# Designing an antibody Fv against a PknH-like domain

The target is the PknH-like extracellular domain-containing protein of *Mycolicibacterium insubricum*.

Target sequence: MAALLPSAAEAADVAHTGPLGAPRTYTTLPAAVAGPSSPACTTTLMVGGGYGNKQTDVRGEAMAEGIGDTPSTVDVAVVRFDDRAGAQTFLDSVTASWAECSGKMITFAGDTVNWVAGPPKMTYGVHTVTRAKEGGQGFGCARAISVHANLVVDVISCNSDRTIVGRRSAQLVSFVLNRI

Starting Fv, numbered sequentially along each chain: VH: QVQLQQSDAELVKPGASVKISCKASGYTFIFDFIHWVKQKPEQGLEWIGYIEPLREIIKYNEKFKGKATLTADKSSSTAYMQLNSLTSEDSAVYFCKMKLPSYWGQGTTLTVSS VL: DIVMTQSQKFMSTSLGNRVSVTCKASQNVGNYFAWFQQKPGQSPKTLIYSASTRNSGVPDRFTGSGSGTDFTLTINNVQSEDLAEYFCQQYYSIPYTFGGGTKLEIK

Predicted complex (target, then binder):
Amino acid sequence: MAALLPSAAEAADVAHTGPLGAPRTYTTLPAAVAGPSSPACTTTLMVGGGYGNKQTDVRGEAMAEGIGDTPSTVDVAVVRFDDRAGAQTFLDSVTASWAECSGKMITFAGDTVNWVAGPPKMTYGVHTVTRAKEGGQGFGCARAISVHANLVVDVISCNSDRTIVGRRSAQLVSFVLNRI
Amino acid sequence: QVQLQQSDAELVKPGASVKISCKASGYTFIFDFIHWVKQKPEQGLEWIGYIEPLREIIKYNEKFKGKATLTADKSSSTAYMQLNSLTSEDSAVYFCKMKLPSYWGQGTTLTVSS
Amino acid sequence: DIVMTQSQKFMSTSLGNRVSVTCKASQNVGNYFAWFQQKPGQSPKTLIYSASTRNSGVPDRFTGSGSGTDFTLTINNVQSEDLAEYFCQQYYSIPYTFGGGTKLEIK
């Protein structure tokens, strides 16, 4: 599974970023962020959102551009389930959650800075959702997910130009899928 | 309103360590880069490093590698900077900051004196 | 390291005047450039980022101009609350570096 993850150079080439720093790898899904105003919106926030306890293995990596003090970031994970049905159930649940979150303001109790969720869509044949930071000067992130057999490919990318993040995330998913 | 609240001023002896905290209120900061900056009155401002808490992406100014260690607690929206092997050259005001949106902590004065 | 130079360490002016604070980078930083204001006893505040974009809540009498290596902060119609030190910063590449500062006095 780790061999499916792009190198920094491969990710930069595929996603059309500047040079990326060395990946920070992980084998445990990041803890989901708790407390958004609509629980459905948790699945727009990060890799690791919407998983239960049915995954059997995780290989992931996070990378950031070397340019800028709010650099572009890329998070790529491959998650194994016992079978295709488990992986597909996860995908169906997450995409339904994205549809419920669509167009909503994503708020946290006590916060004065919010996110706005976009509609779920297919980007180059990959399920994607974008969120934009309120007052973030165009900053946004996109999560992209696909299933192949019992594997889930789960990507999020962020950039100061939210119009490119959906394409970036989808292209990284496709890269990983082509290696399976 | 977003506010970055830093821990209180510290007076410490040479050779000790200190851990400065930076707690966000009015904002869940784990999605952002948290930067640390040193200010000495006659020497200006120096960037120490950043941490992105969600993915634990960390970068340091080479000058501060080994001196500073950046960590974060996602559940409490608190970033930390530990400074080791303190000398009088470490006496300064230390700020945390974030860029999007742009906020600075109030600063933490560190005094290293025998 | 990219050296940021503010050649004017001190400036003095009168209310209502126009002043310009300059900053030069030792190499091209594009628009990865910011201006900060620090009032006595306070933490810095971001005035300008991306060389020319005012941060939220910054009066329009503050303007940033320039790109690449030569940058200017212009304060039109100087007010008494503009008594501060002004710092430039590049954030193109690590380590991010600051200018030495320019102290503005208001007579």

Every structure and outcome here is a computed prediction rather than a measurement.

## The heavy-chain loops and their light-chain neighbors

The first variant combines heavy tyrosine 27 to arginine, isoleucine 30 to proline and leucine 100 to phenylalanine with light tyrosine 96 to serine. Predicted binding is greatly reduced, and the parent sequence, the best so far, stays. In the parent, heavy Tyr27 hydrogen-bonds to target Lys133, heavy Ile30 and Leu100 touch target Val33 and Phe139 respectively, and light Tyr96 hydrogen-bonds to the backbone of target Gly68. The variant cannot be placed reliably on the target, and no single mutation can be blamed.

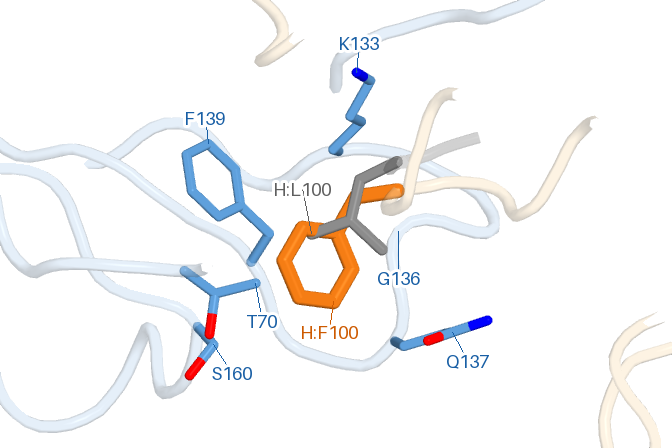
Heavy leucine 100 to phenylalanine near target Lys133 and Phe139, with the old side chain gray, the new one orange and target residues blue. Each close-up shows one of several predicted models, with close polar atoms joined by dashes; the text counts only contacts that most of the models share.

Changing heavy arginine 55 to tryptophan leaves predicted binding about the same, so arginine stays. Arg55 lies against target Ala62, Thr73 and Asp75 and hydrogen-bonds to Thr73. Tryptophan gives up Thr73 but reaches target Tyr26 and Pro30, while its backbone bonds to target Arg24. These gains may offset the losses, which include the bond from heavy Tyr27 to target Lys133.

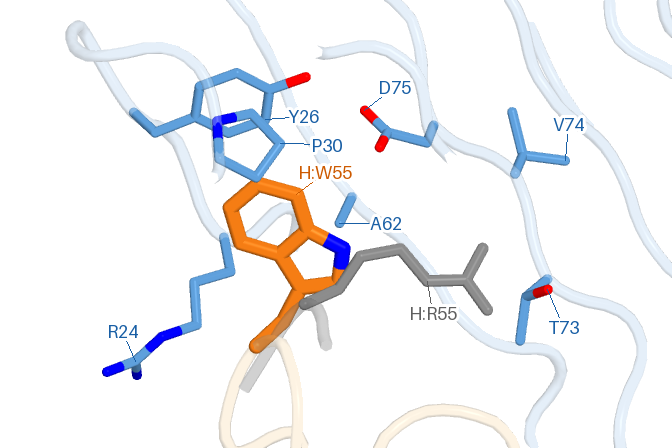
Heavy arginine 55 to tryptophan, with target Tyr26, Pro30, Ala62 and Asp75.

With light tyrosine 49 to leucine, predicted affinity is lower, and the mutation is dropped. This framework tyrosine rests against target Gln137 and hydrogen-bonds to it. Leucine, shorter and without a hydroxyl, makes no lasting contact, so the cost probably comes from losing that interaction with nothing in return.

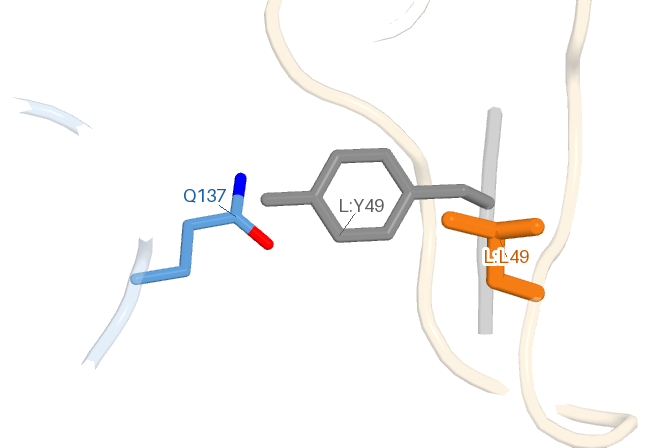
Light tyrosine 49 to leucine, with target Gln137.

The next variant joins heavy glycine 26 to glutamine, threonine 28 to serine and arginine 55 to histidine with light tyrosine 32 to glutamine. It is far less likely to bind, by the model, and is discarded. In the parent sequence, heavy Gly26, Thr28 and Arg55 hydrogen-bond to target Thr112, Asp111 and Thr73 respectively, and light Tyr32 covers target Ile67 and Gly68. Without a dependable structure for the variant, the cause remains unresolved.

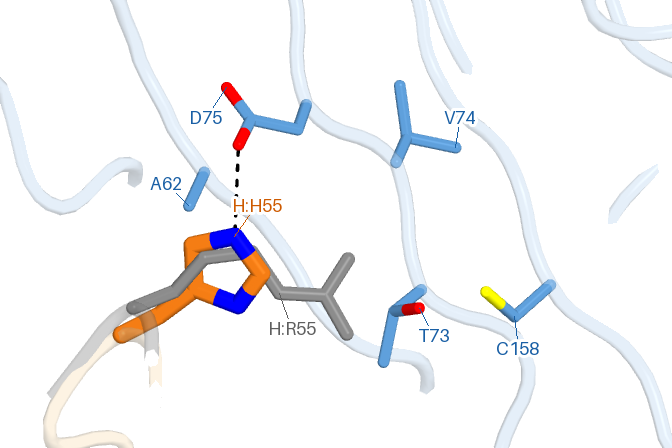
Heavy arginine 55 to histidine, with target Ala62, Thr73 and Asp75.

## Around heavy CDR1 and CDR2

Heavy isoleucine 57 to leucine brings a predicted gain and enters the parent sequence. Isoleucine touches target Ala62 and Ala64, whereas leucine here touches only Ala62. Its different branching may suit this strand, but the contacts do not explain the improvement.

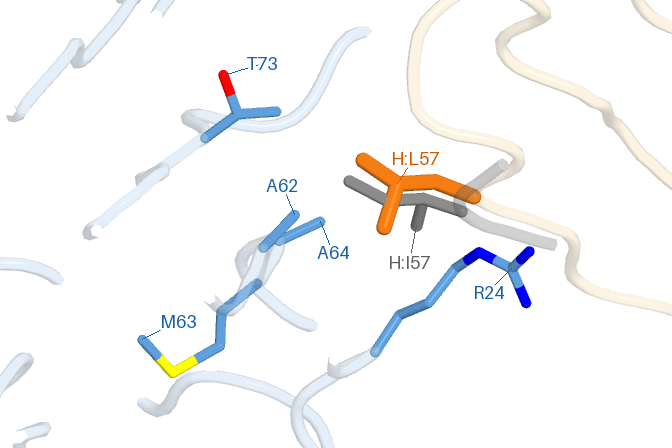
Heavy isoleucine 57 to leucine, with target Ala62, Met63 and Ala64.

After heavy phenylalanine 31 to aspartate, predicted affinity is much higher, and this variant becomes the parent sequence. Phenylalanine sits against target Val33, Leu45, Phe108 and Trp115. Aspartate contacts target Trp115, Phe139, Cys141 and Cys158 and forms a salt bridge with target Arg131. Meanwhile, heavy Ile30 trades target Val33 for Phe108 and Trp115. A plausible reading is that the smaller residue pairs with a nearby charge while letting its neighbor cover the hydrophobic patch.

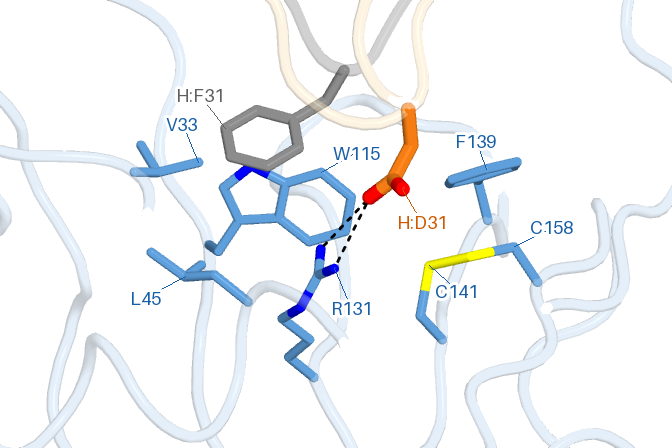
Heavy phenylalanine 31 to aspartate, with target Trp115, Arg131 and Phe139.

Four heavy mutations come together next: glycine 26 to alanine, tyrosine 27 to arginine, aspartate 31 to serine and lysine 99 to threonine. Predicted binding is essentially unchanged, and none is kept. Heavy positions 31 and 99 lose their salt bridges to target Arg131 and Asp69, and heavy Arg27 brings a like charge near target Lys133. In exchange, heavy Thr99 hydrogen-bonds to target Thr70 and heavy Arg55 pairs with target Asp75. The effects may cancel, or small size at heavy position 31 may matter as much as charge.

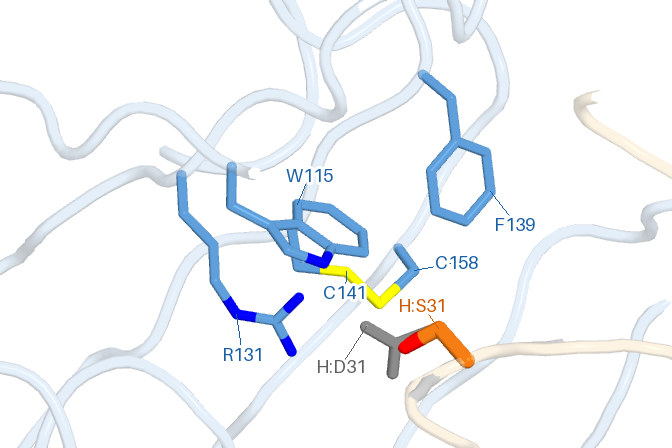
Heavy aspartate 31 to serine, with target Trp115, Arg131 and Phe139.

## Contacts across both chains

Another variant combines heavy arginine 55 to leucine and lysine 99 to serine with light tyrosine 49 to aspartate and tyrosine 91 to serine. Predicted binding is improved, and all four pass into the parent sequence.

Heavy Leu55 keeps arginine's contacts and adds target Asp75. Heavy Ser99 replaces a salt bridge to target Asp69 with hydrogen bonds to that residue's backbone and to target Thr70. Light Ser91 gains a backbone bond to target Gly68 as light Tyr92 loses one. Light Asp49 gives up target Gln137 and sits near the like charge of target Asp69. The small serines may fit this target loop well enough to outweigh a cost at light position 49, but no mutation is tested alone.

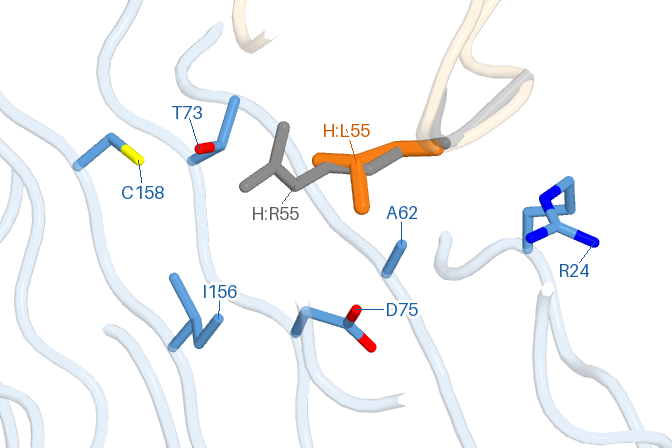
Heavy arginine 55 to leucine, with target Arg24, Ala62, Thr73 and Asp75.

Light tyrosine 92 to tryptophan gives neither a predicted gain nor a loss, and tyrosine remains. Both rings lean on target Ile67, and the larger one finds no new partner.

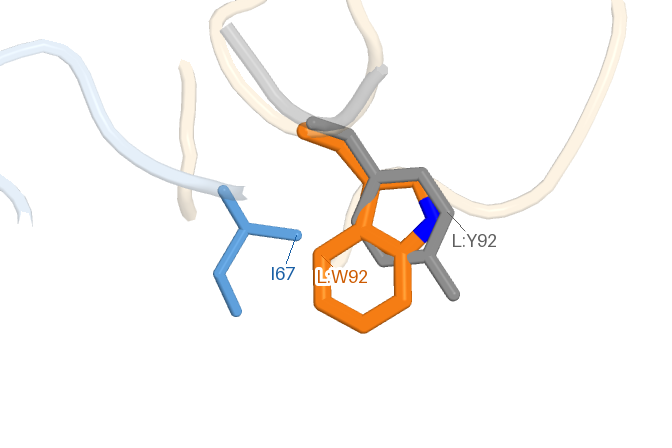
Light tyrosine 92 to tryptophan, with target Ile67.

## The edges of the interface

Predicted affinity holds steady with light asparagine 55 to aspartate, which is not adopted. Either residue only grazes target Gln137. The close approach of light Asp49 to target Asp69 disappears, without evident benefit.

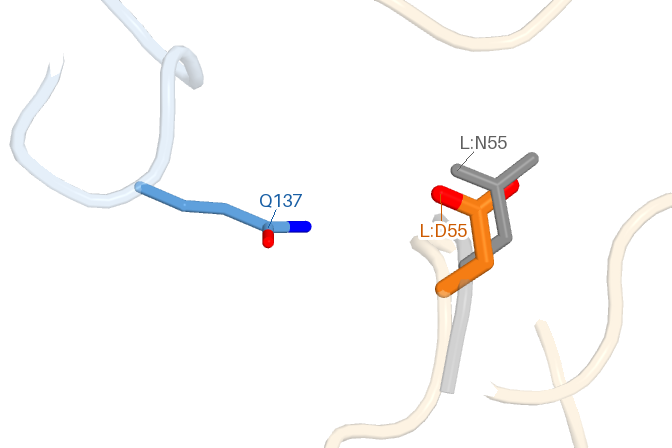
Light asparagine 55 to aspartate, with target Gln137.

A variant with heavy leucine 54 to tyrosine is about as likely to bind, by the model, so the parent sequence stands. Leucine touches target Met46. Tyrosine keeps that contact, adds target Pro30 and Val33, and hydrogen-bonds to the backbone of target Ala31. The contacts do not explain why this wider reach earns nothing.

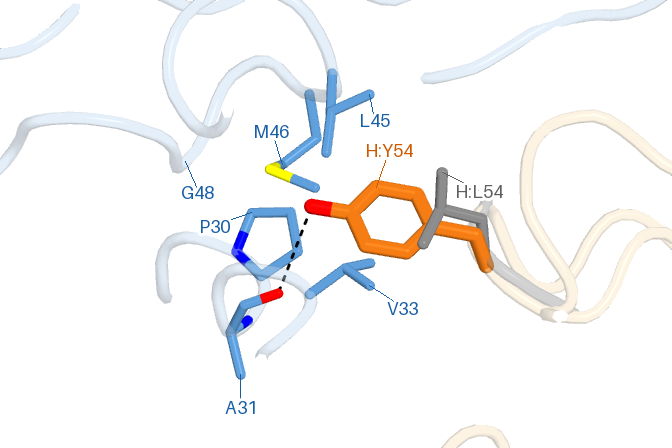
Heavy leucine 54 to tyrosine, with target Pro30, Ala31, Val33 and Met46.

Mutating light arginine 54 to tryptophan makes no real difference to predicted binding, and arginine is retained. Both side chains scarcely reach target Gln137, probably too remote for charge or bulk to matter.

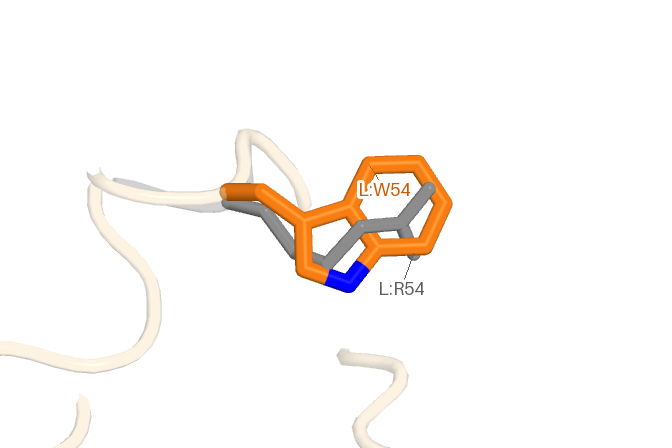
Light arginine 54 to tryptophan, with no target residue close enough to draw.

With light tyrosine 32 to valine, predicted affinity is about level, and the parent sequence stays. Valine keeps tyrosine's contact with target Ile67 but loses Gly68, which appears dispensable at this position. Heavy Ser99 also exchanges its bonds to target Thr70 and the Asp69 backbone for one to the Asp69 side chain.

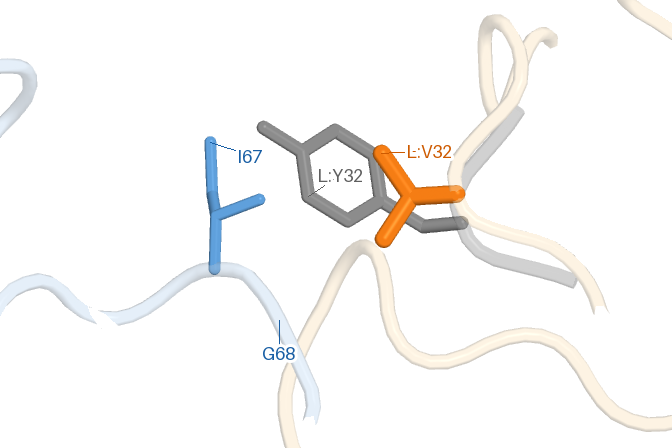
Light tyrosine 32 to valine, with target Ile67 and Gly68.

Light tyrosine 32 to tryptophan leaves predicted binding unchanged and is not carried forward. Like tyrosine, it covers target Ile67 and Gly68. Together with valine, this suggests that nonpolar surfaces of quite different sizes can serve here.

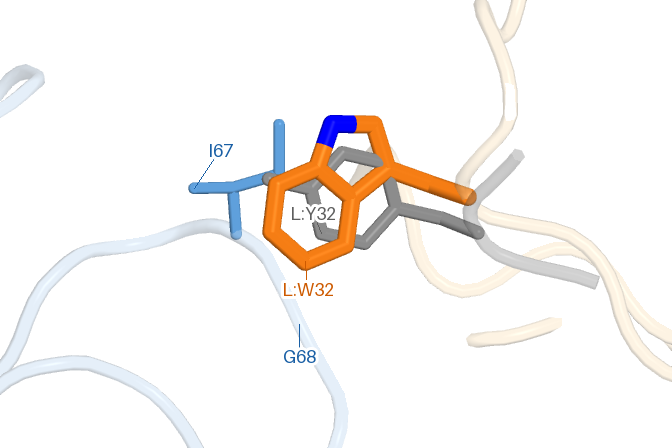
Light tyrosine 32 to tryptophan, with target Ile67 and Gly68.

## The whole interface

The best design carries heavy Asp31, Leu55, Leu57 and Ser99 with light Asp49 and Ser91. By the model, it is far more likely to bind than the starting Fv, and its interface is predicted with confidence.

Final sequence: VH: QVQLQQSDAELVKPGASVKISCKASGYTFIDDFIHWVKQKPEQGLEWIGYIEPLLELIKYNEKFKGKATLTADKSSSTAYMQLNSLTSEDSAVYFCKMSLPSYWGQGTTLTVSS VL: DIVMTQSQKFMSTSLGNRVSVTCKASQNVGNYFAWFQQKPGQSPKTLIDSASTRNSGVPDRFTGSGSGTDFTLTINNVQSEDLAEYFCQQSYSIPYTFGGGTKLEIK

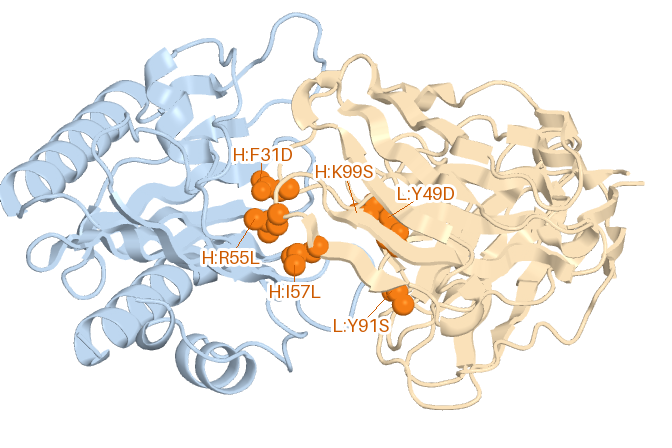
The final complex, with the target pale blue, the binder pale orange and side chains that differ from the start as orange spheres.

The predictions favor a heavy CDR1 that mixes polar and hydrophobic contacts. Heavy residues 26 to 28 hydrogen-bond to target Asp111 and Thr112, and heavy Ile30 covers the patch around target Phe108 and Trp115. Heavy Asp31 and Asp32 pair with target Arg131 and Lys133. Aspartate in place of phenylalanine at heavy position 31 gives the largest predicted gain from a single mutation.

In heavy CDR2, leucine is favored over isoleucine at 57, while 55 accommodates arginine, tryptophan or leucine. The target loop from Ile67 to Pro71 is held by heavy Phe33 and His35 and light Tyr96, along with small polar residues at heavy 99 and light 91 that are supported only as part of a combination.

Larger rings at heavy 54 or light 32, 54 and 92 bring no predicted benefit. The predictions argue against leucine alone at light 49, and against the two combinations that alter heavy CDR1 together with light Tyr96 or Tyr32, disturbing several contact patches at once.